The target is an HMA domain-containing protein from Bacteroidota.

Target sequence: MPVSIYKTNITSKVKIKKVKPLLDALLHNEKWNFDLDDCDKILRIDSSKNVNNSIVAALHNAGFKCEELF

Starting minibinder sequence: SNNYRGAPLYLKSASKQKDDDDDTKYGFILVAEDGTVLKMVVVEKKKKKMYKVYIQGEKQKDVKSVMVKDGKLIIKYKDGETMTIPPAQN

The two are predicted to dock like this:
Amino acid sequence: MPVSIYKTNITSKVKIKKVKPLLDALLHNEKWNFDLDDCDKILRIDSSKNVNNSIVAALHNAGFKCEELF
Amino acid sequence: SNNYRGAPLYLKSASKQKDDDDDTKYGFILVAEDGTVLKMVVVEKKKKKMYKVYIQGEKQKDVKSVMVKDGKLIIKYKDGETMTIPPAQN
């Protein structure tokens, strides 16, 4: 099962709530989660290979930083 | 999160990126003995002198260092244990 991880600057649950609608719109049935204890504020997405550019673009357009780690 | 405890792993490919913020990122494609393909991501945090390792996005605990030597991927843990991942047969 492919998994993608992203470095972000999404530092709080409030910010997660702001981006949740964007992620849900792009990811329909795919699971995602944030690790806020990680210094890079990692977003993990299961089975996201075909949406990686859309994820990065959506978060950038919402004013957040997002970079896929490989 | 749980450290990897599955079937023996083999290294199929490796790639490297340097970031503007002094981090170095490594991507590894691993194959388990049962044929499962896994993605491992390593982030070297040079300013903090630490490594972060993710296997299938699961962060591995207590990693001291990661290196590639003679085609082998070697993960050293803070408790003195090592995991050695040999190259996959071509």

All structures and outcomes here are computed predictions rather than measurements, and real binding may differ.

The first variant, Y26→E, ranked far lower than the starting design. Y26, on the binder's second strand, had only grazed target F70, yet with glutamate there the binder could not be placed reliably on the target. So slight a contact does not explain the loss; the ring may have supported the binder's own fold.

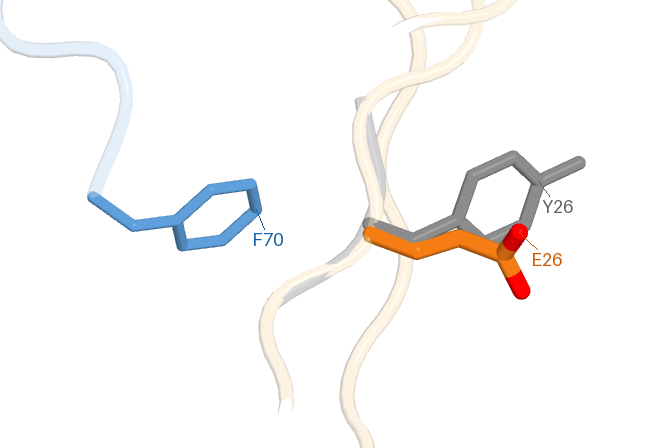
Y26→E beside target F70, with the old side chain in gray, the new one in orange and the target in blue. In every panel, a dashed line is a polar contact in that particular model; the discussion ignores those that don't recur across predictions.

Q17→M gave a better predicted binder and became the current lead. On the binder's first strand, methionine lay against target F70 as glutamine had, and its nonpolar chain may have suited the ring better than an amide. Binder S15 also came to rest on F70, and binder D20 gained a backbone hydrogen bond to target E67, although this brought their negative charges close.

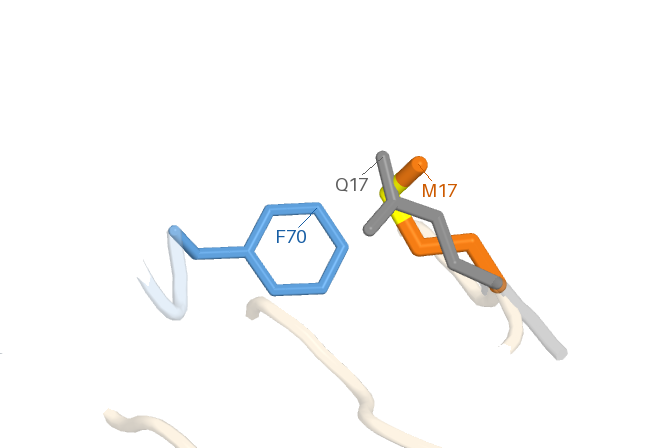
Q17→M beside target F70.

Q56→M/K59→E was strongly disfavored by the calculation. In this binder loop, Q56 had hydrogen-bonded to the backbone of target M1 and made a backbone hydrogen bond with target R44, while K59 had formed a salt bridge with target D38. The variant had no dependable binding position. Glutamate may have been repelled by D38, but the effects of the substitutions could not be separated.

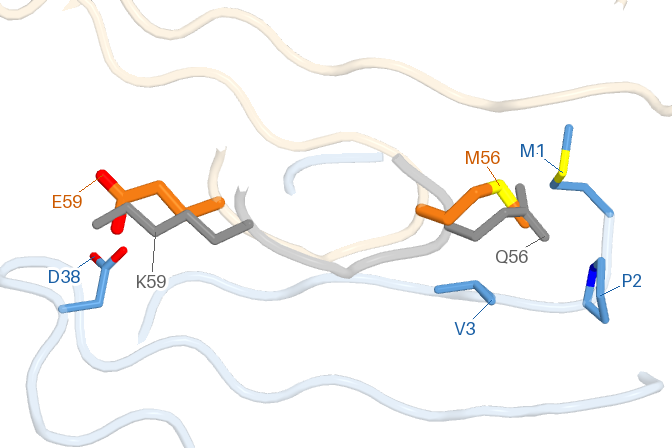
Q56→M/K59→E with target M1, P2, V3 and D38.

K52→F was far inferior by the score. From the binder's fourth strand, lysine had formed salt bridges with target D38 and D40 and leaned on C39 between them. Phenylalanine offers this acidic loop no countercharge, which probably explains why the predicted complex became uncertain.

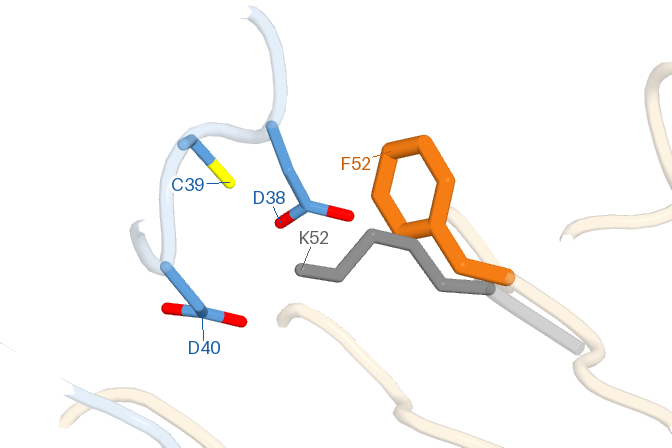
K52→F, laid onto the earlier design's pose, with target D38, C39 and D40.

Y54→D ranked far below the current lead. Also on the fourth strand, tyrosine had covered target I5 and I42 and hydrogen-bonded to target D38. No convincing complex emerged with aspartate, plausibly because it removed the ring from a hydrophobic patch and put a negative charge near the acidic loop.

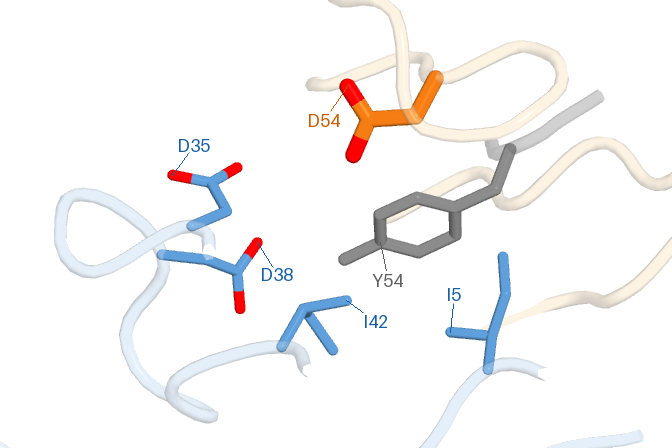
Y54→D with target I5, D35, D38 and I42.

V43→K made a much poorer predicted binder. Valine, on the third strand, had only brushed target D40 and L69. Although lysine might seem a good partner for D40, the binder's placement became unreliable. The contacts gave no clear reason, though a small, β-branched residue may have suited this strand better.

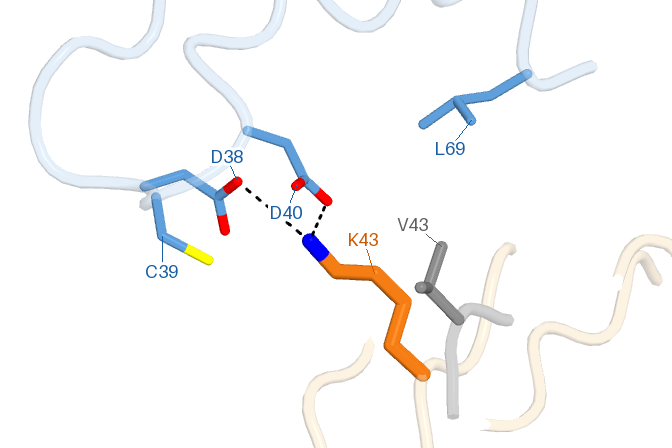
V43→K with target D38, C39, D40 and L69.

With D21→Q, the design was heavily disfavored by the calculation. This binder loop aspartate had formed a salt bridge with target K7. Glutamine can hydrogen-bond but has no charge, and the lack of a well-defined complex suggested that the charge mattered.

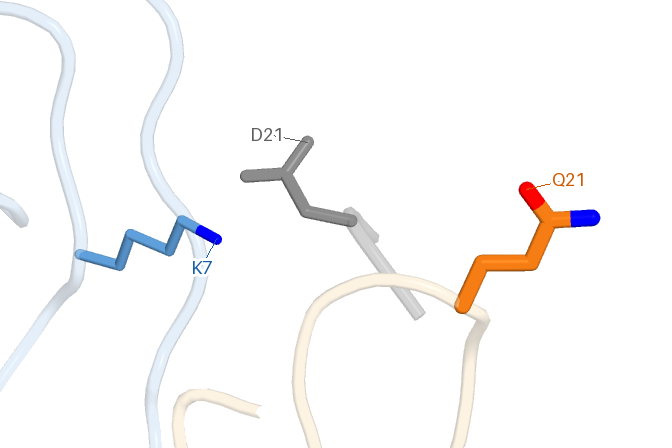
D21→Q, superimposed on the earlier design's pose, with target K7.

D19→W ranked far lower. In the current lead, this first-strand aspartate paired with target K7 while sitting near the like charge of target E67. Tryptophan would remove that repulsion, but the binder found no trustworthy position. The lost salt bridge or the added bulk may have outweighed any relief.

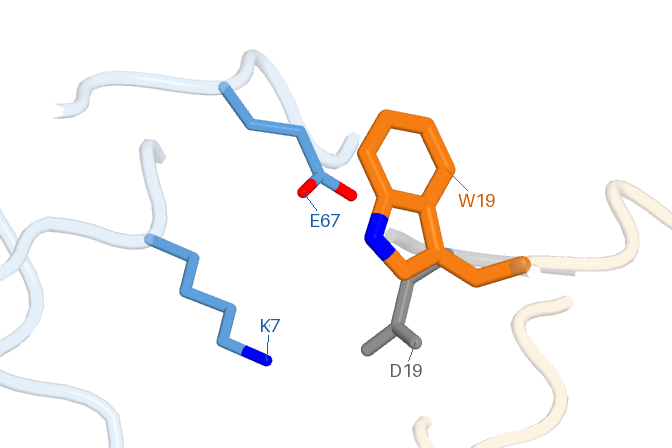
D19→W with target K7 and E67.

K25→Q/Y54→F was superior by the score, and both substitutions joined M17 in the current lead. On the second strand, K25 had formed a salt bridge with target E67 and a hydrogen bond to the backbone of target E68. Glutamine gave these up, stayed against target L69 and F70, and hydrogen-bonded to the backbone of F70.

Binder F54 still covered target I5 and I42, without tyrosine's hydrogen bond to target D38. Set beside the aspartate result, this suggested that the ring mattered more than the hydroxyl. Elsewhere, binder D23 gained a salt bridge with target K7, and binder K52 lost its contact with target C39. Neither substitution was tested alone, so the gain belonged to the pair.

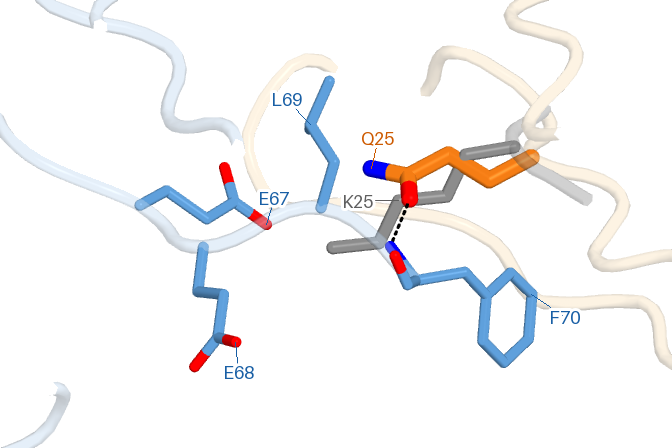
K25→Q with target E67, E68, L69 and F70.

S15→G produced a poorer predicted binder. Serine on the first strand had touched target F70, whereas glycine made no lasting contact. Binder K18, I29 and K45 gained contacts with target E67, F70 and C39, respectively, but binder D19 lost its salt bridge to target K7 and binder D20 its backbone hydrogen bond to E67. Glycine's flexibility may have loosened the strand.

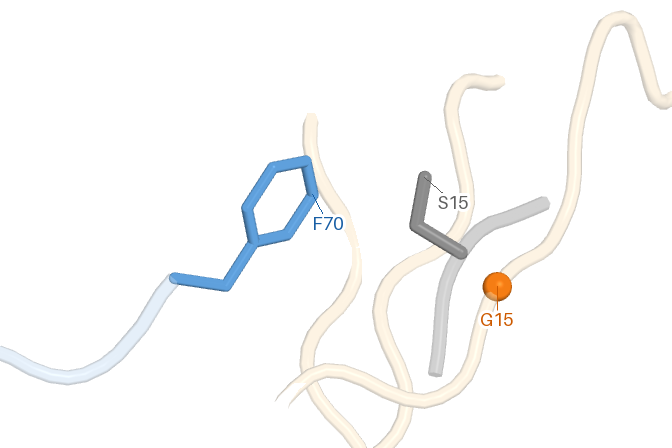
S15→G beside target F70.

K52→L was strongly disfavored by the calculation. Lysine had rested on target D38 and paired with both D38 and D40, and leucine left the binding arrangement in doubt. Since aromatic and aliphatic replacements had fared alike, the positive charge was probably what this position needed.

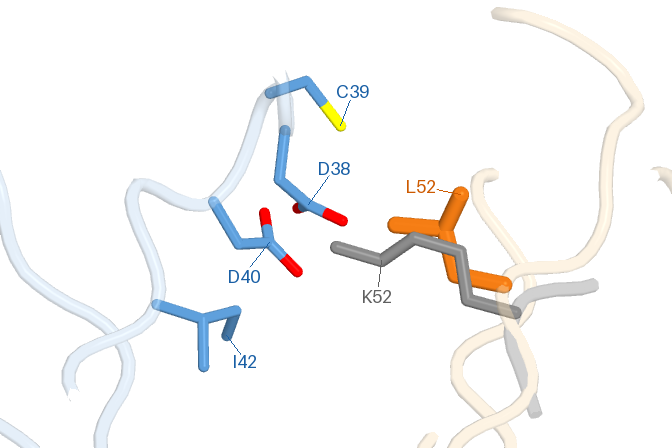
K52→L with target D38, C39, D40 and I42.

D20→H/K39→L proved far inferior by the score. Binder D20 had lain against target E67 and made a backbone hydrogen bond with it, while K39, on the binder's third strand, had touched target F70 and hydrogen-bonded to its backbone. No reliable complex was predicted. A leucine side chain cannot donate a hydrogen bond, but histidine might equally have disturbed its own loop.

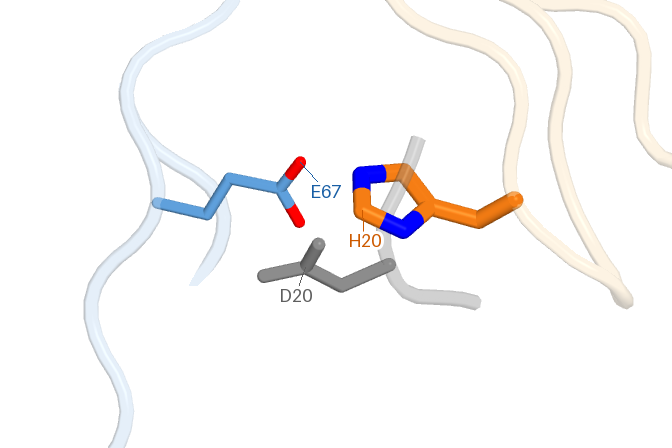
D20→H, laid onto the earlier design's pose, with target E67.

Q56→I/G57→E ranked far below the current lead. Both original loop residues had made backbone hydrogen bonds with target R44, and the variant had no settled position. Such bonds depend on loop shape, which either adding a branched isoleucine or replacing a flexible glycine could have altered.

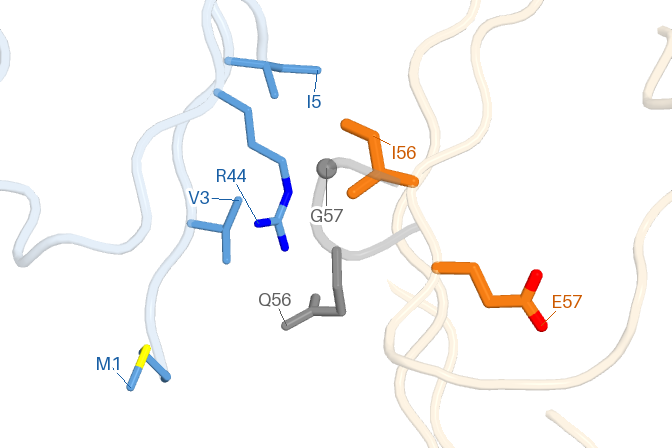
Q56→I/G57→E, superimposed on the earlier design's pose, with target M1, V3, I5 and R44.

Q56→Y was disfavored by the calculation. Tyrosine kept the backbone hydrogen bond with target R44, so the contacts did not explain the decline. It was a smaller drop than those of the paired substitutions involving this position.

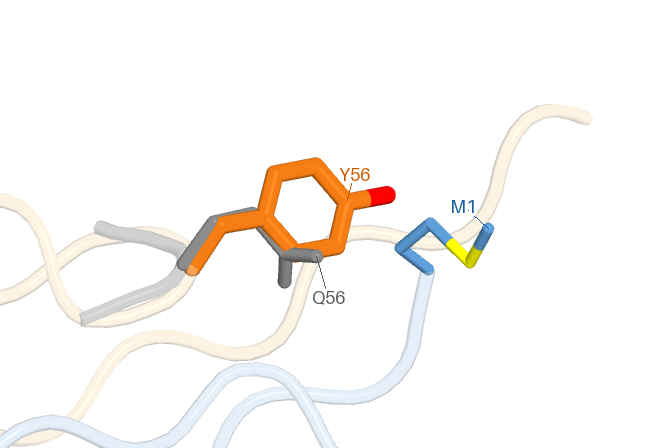
Q56→Y beside target M1.

M17→K ranked higher and became the current lead. Lysine lay against target F70, as glutamine and methionine had, and binder D21 was no longer close to the like charge of target E67. Lysine may have offered the ring a long hydrocarbon stretch, much like methionine, while tempering the negative charge nearby.

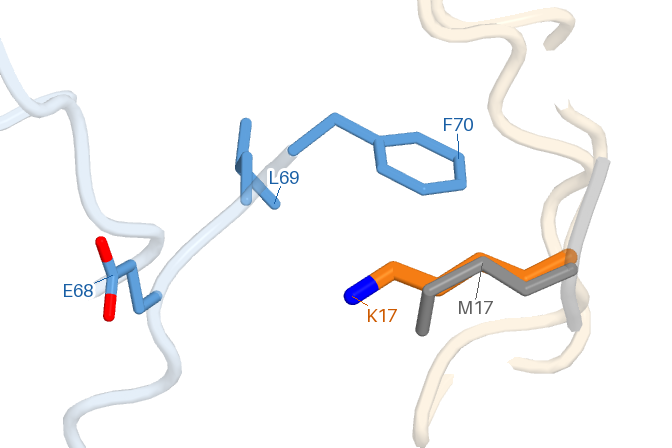
M17→K with target E68, L69 and F70.

K48→D yielded a much poorer predicted binder. This loop lysine had made only glancing contact with target C39, yet with aspartate the complex became uncertain. That contact explained little, though a negative charge may have been unwelcome near target D38 and D40.

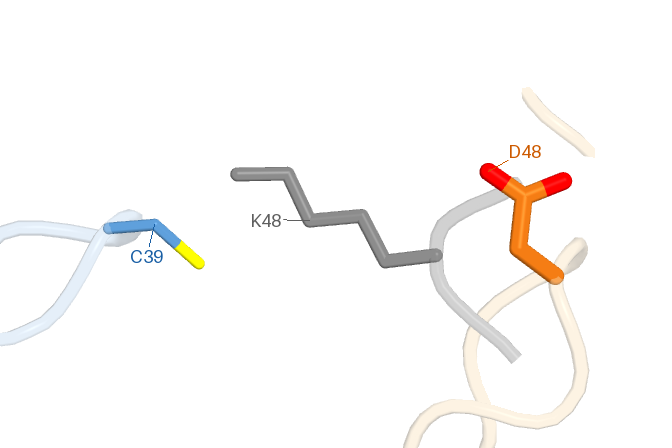
K48→D, laid onto the earlier design's pose, with target C39.

The best design overall carried Q17→K/K25→Q/Y54→F. It ranked far higher than the starting design, and its interface was predicted with confidence.

Final sequence: SNNYRGAPLYLKSASKKKDDDDDTQYGFILVAEDGTVLKMVVVEKKKKKMYKVFIQGEKQKDVKSVMVKDGKLIIKYKDGETMTIPPAQN

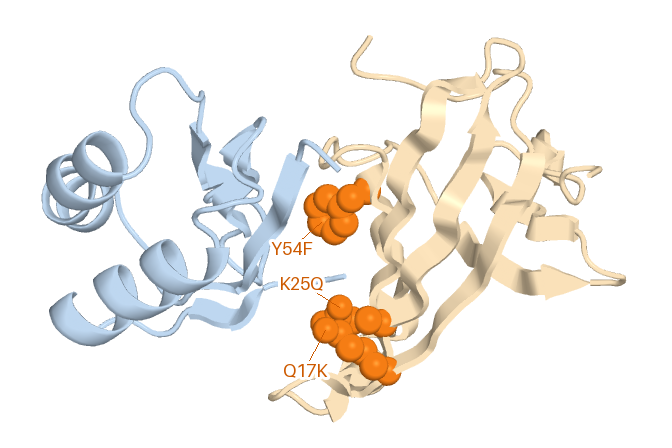
The whole final complex, with the target in pale blue, the binder in pale orange and the side chains changed by Q17→K/K25→Q/Y54→F as orange spheres.

Against this target, the predictions favored nonpolar contacts flanked by matching charges. An aromatic ring at binder position 54 covered target I5 and I42, and binder V41 met target I5 and F70. Around F70, the preferred binder residues were serine over glycine at 15 and a long, flexible chain at 17, with lysine the best tried. Binder Q25 and K39 added hydrogen bonds to the target backbone.

The favored design also set acidic binder residues at 19, 21 and 23 against target K7, and lysines at 45, 52 and 59 against the target loop bearing D38 and D40. Target R44 was held by backbone hydrogen bonds with binder Q56 and G57 and a salt bridge with binder E58. Positions 23, 41, 45 and 58 were never varied, so their roles rested on modelled contacts alone.

The predictions argued against removing the charge at binder positions 19, 21 or 52, bringing new acids toward the target's acidic loop, and reworking the binder loop from 56 to 59. They also favored leaving binder Y26, V43 and K48 in place, even though these scarcely reached the target.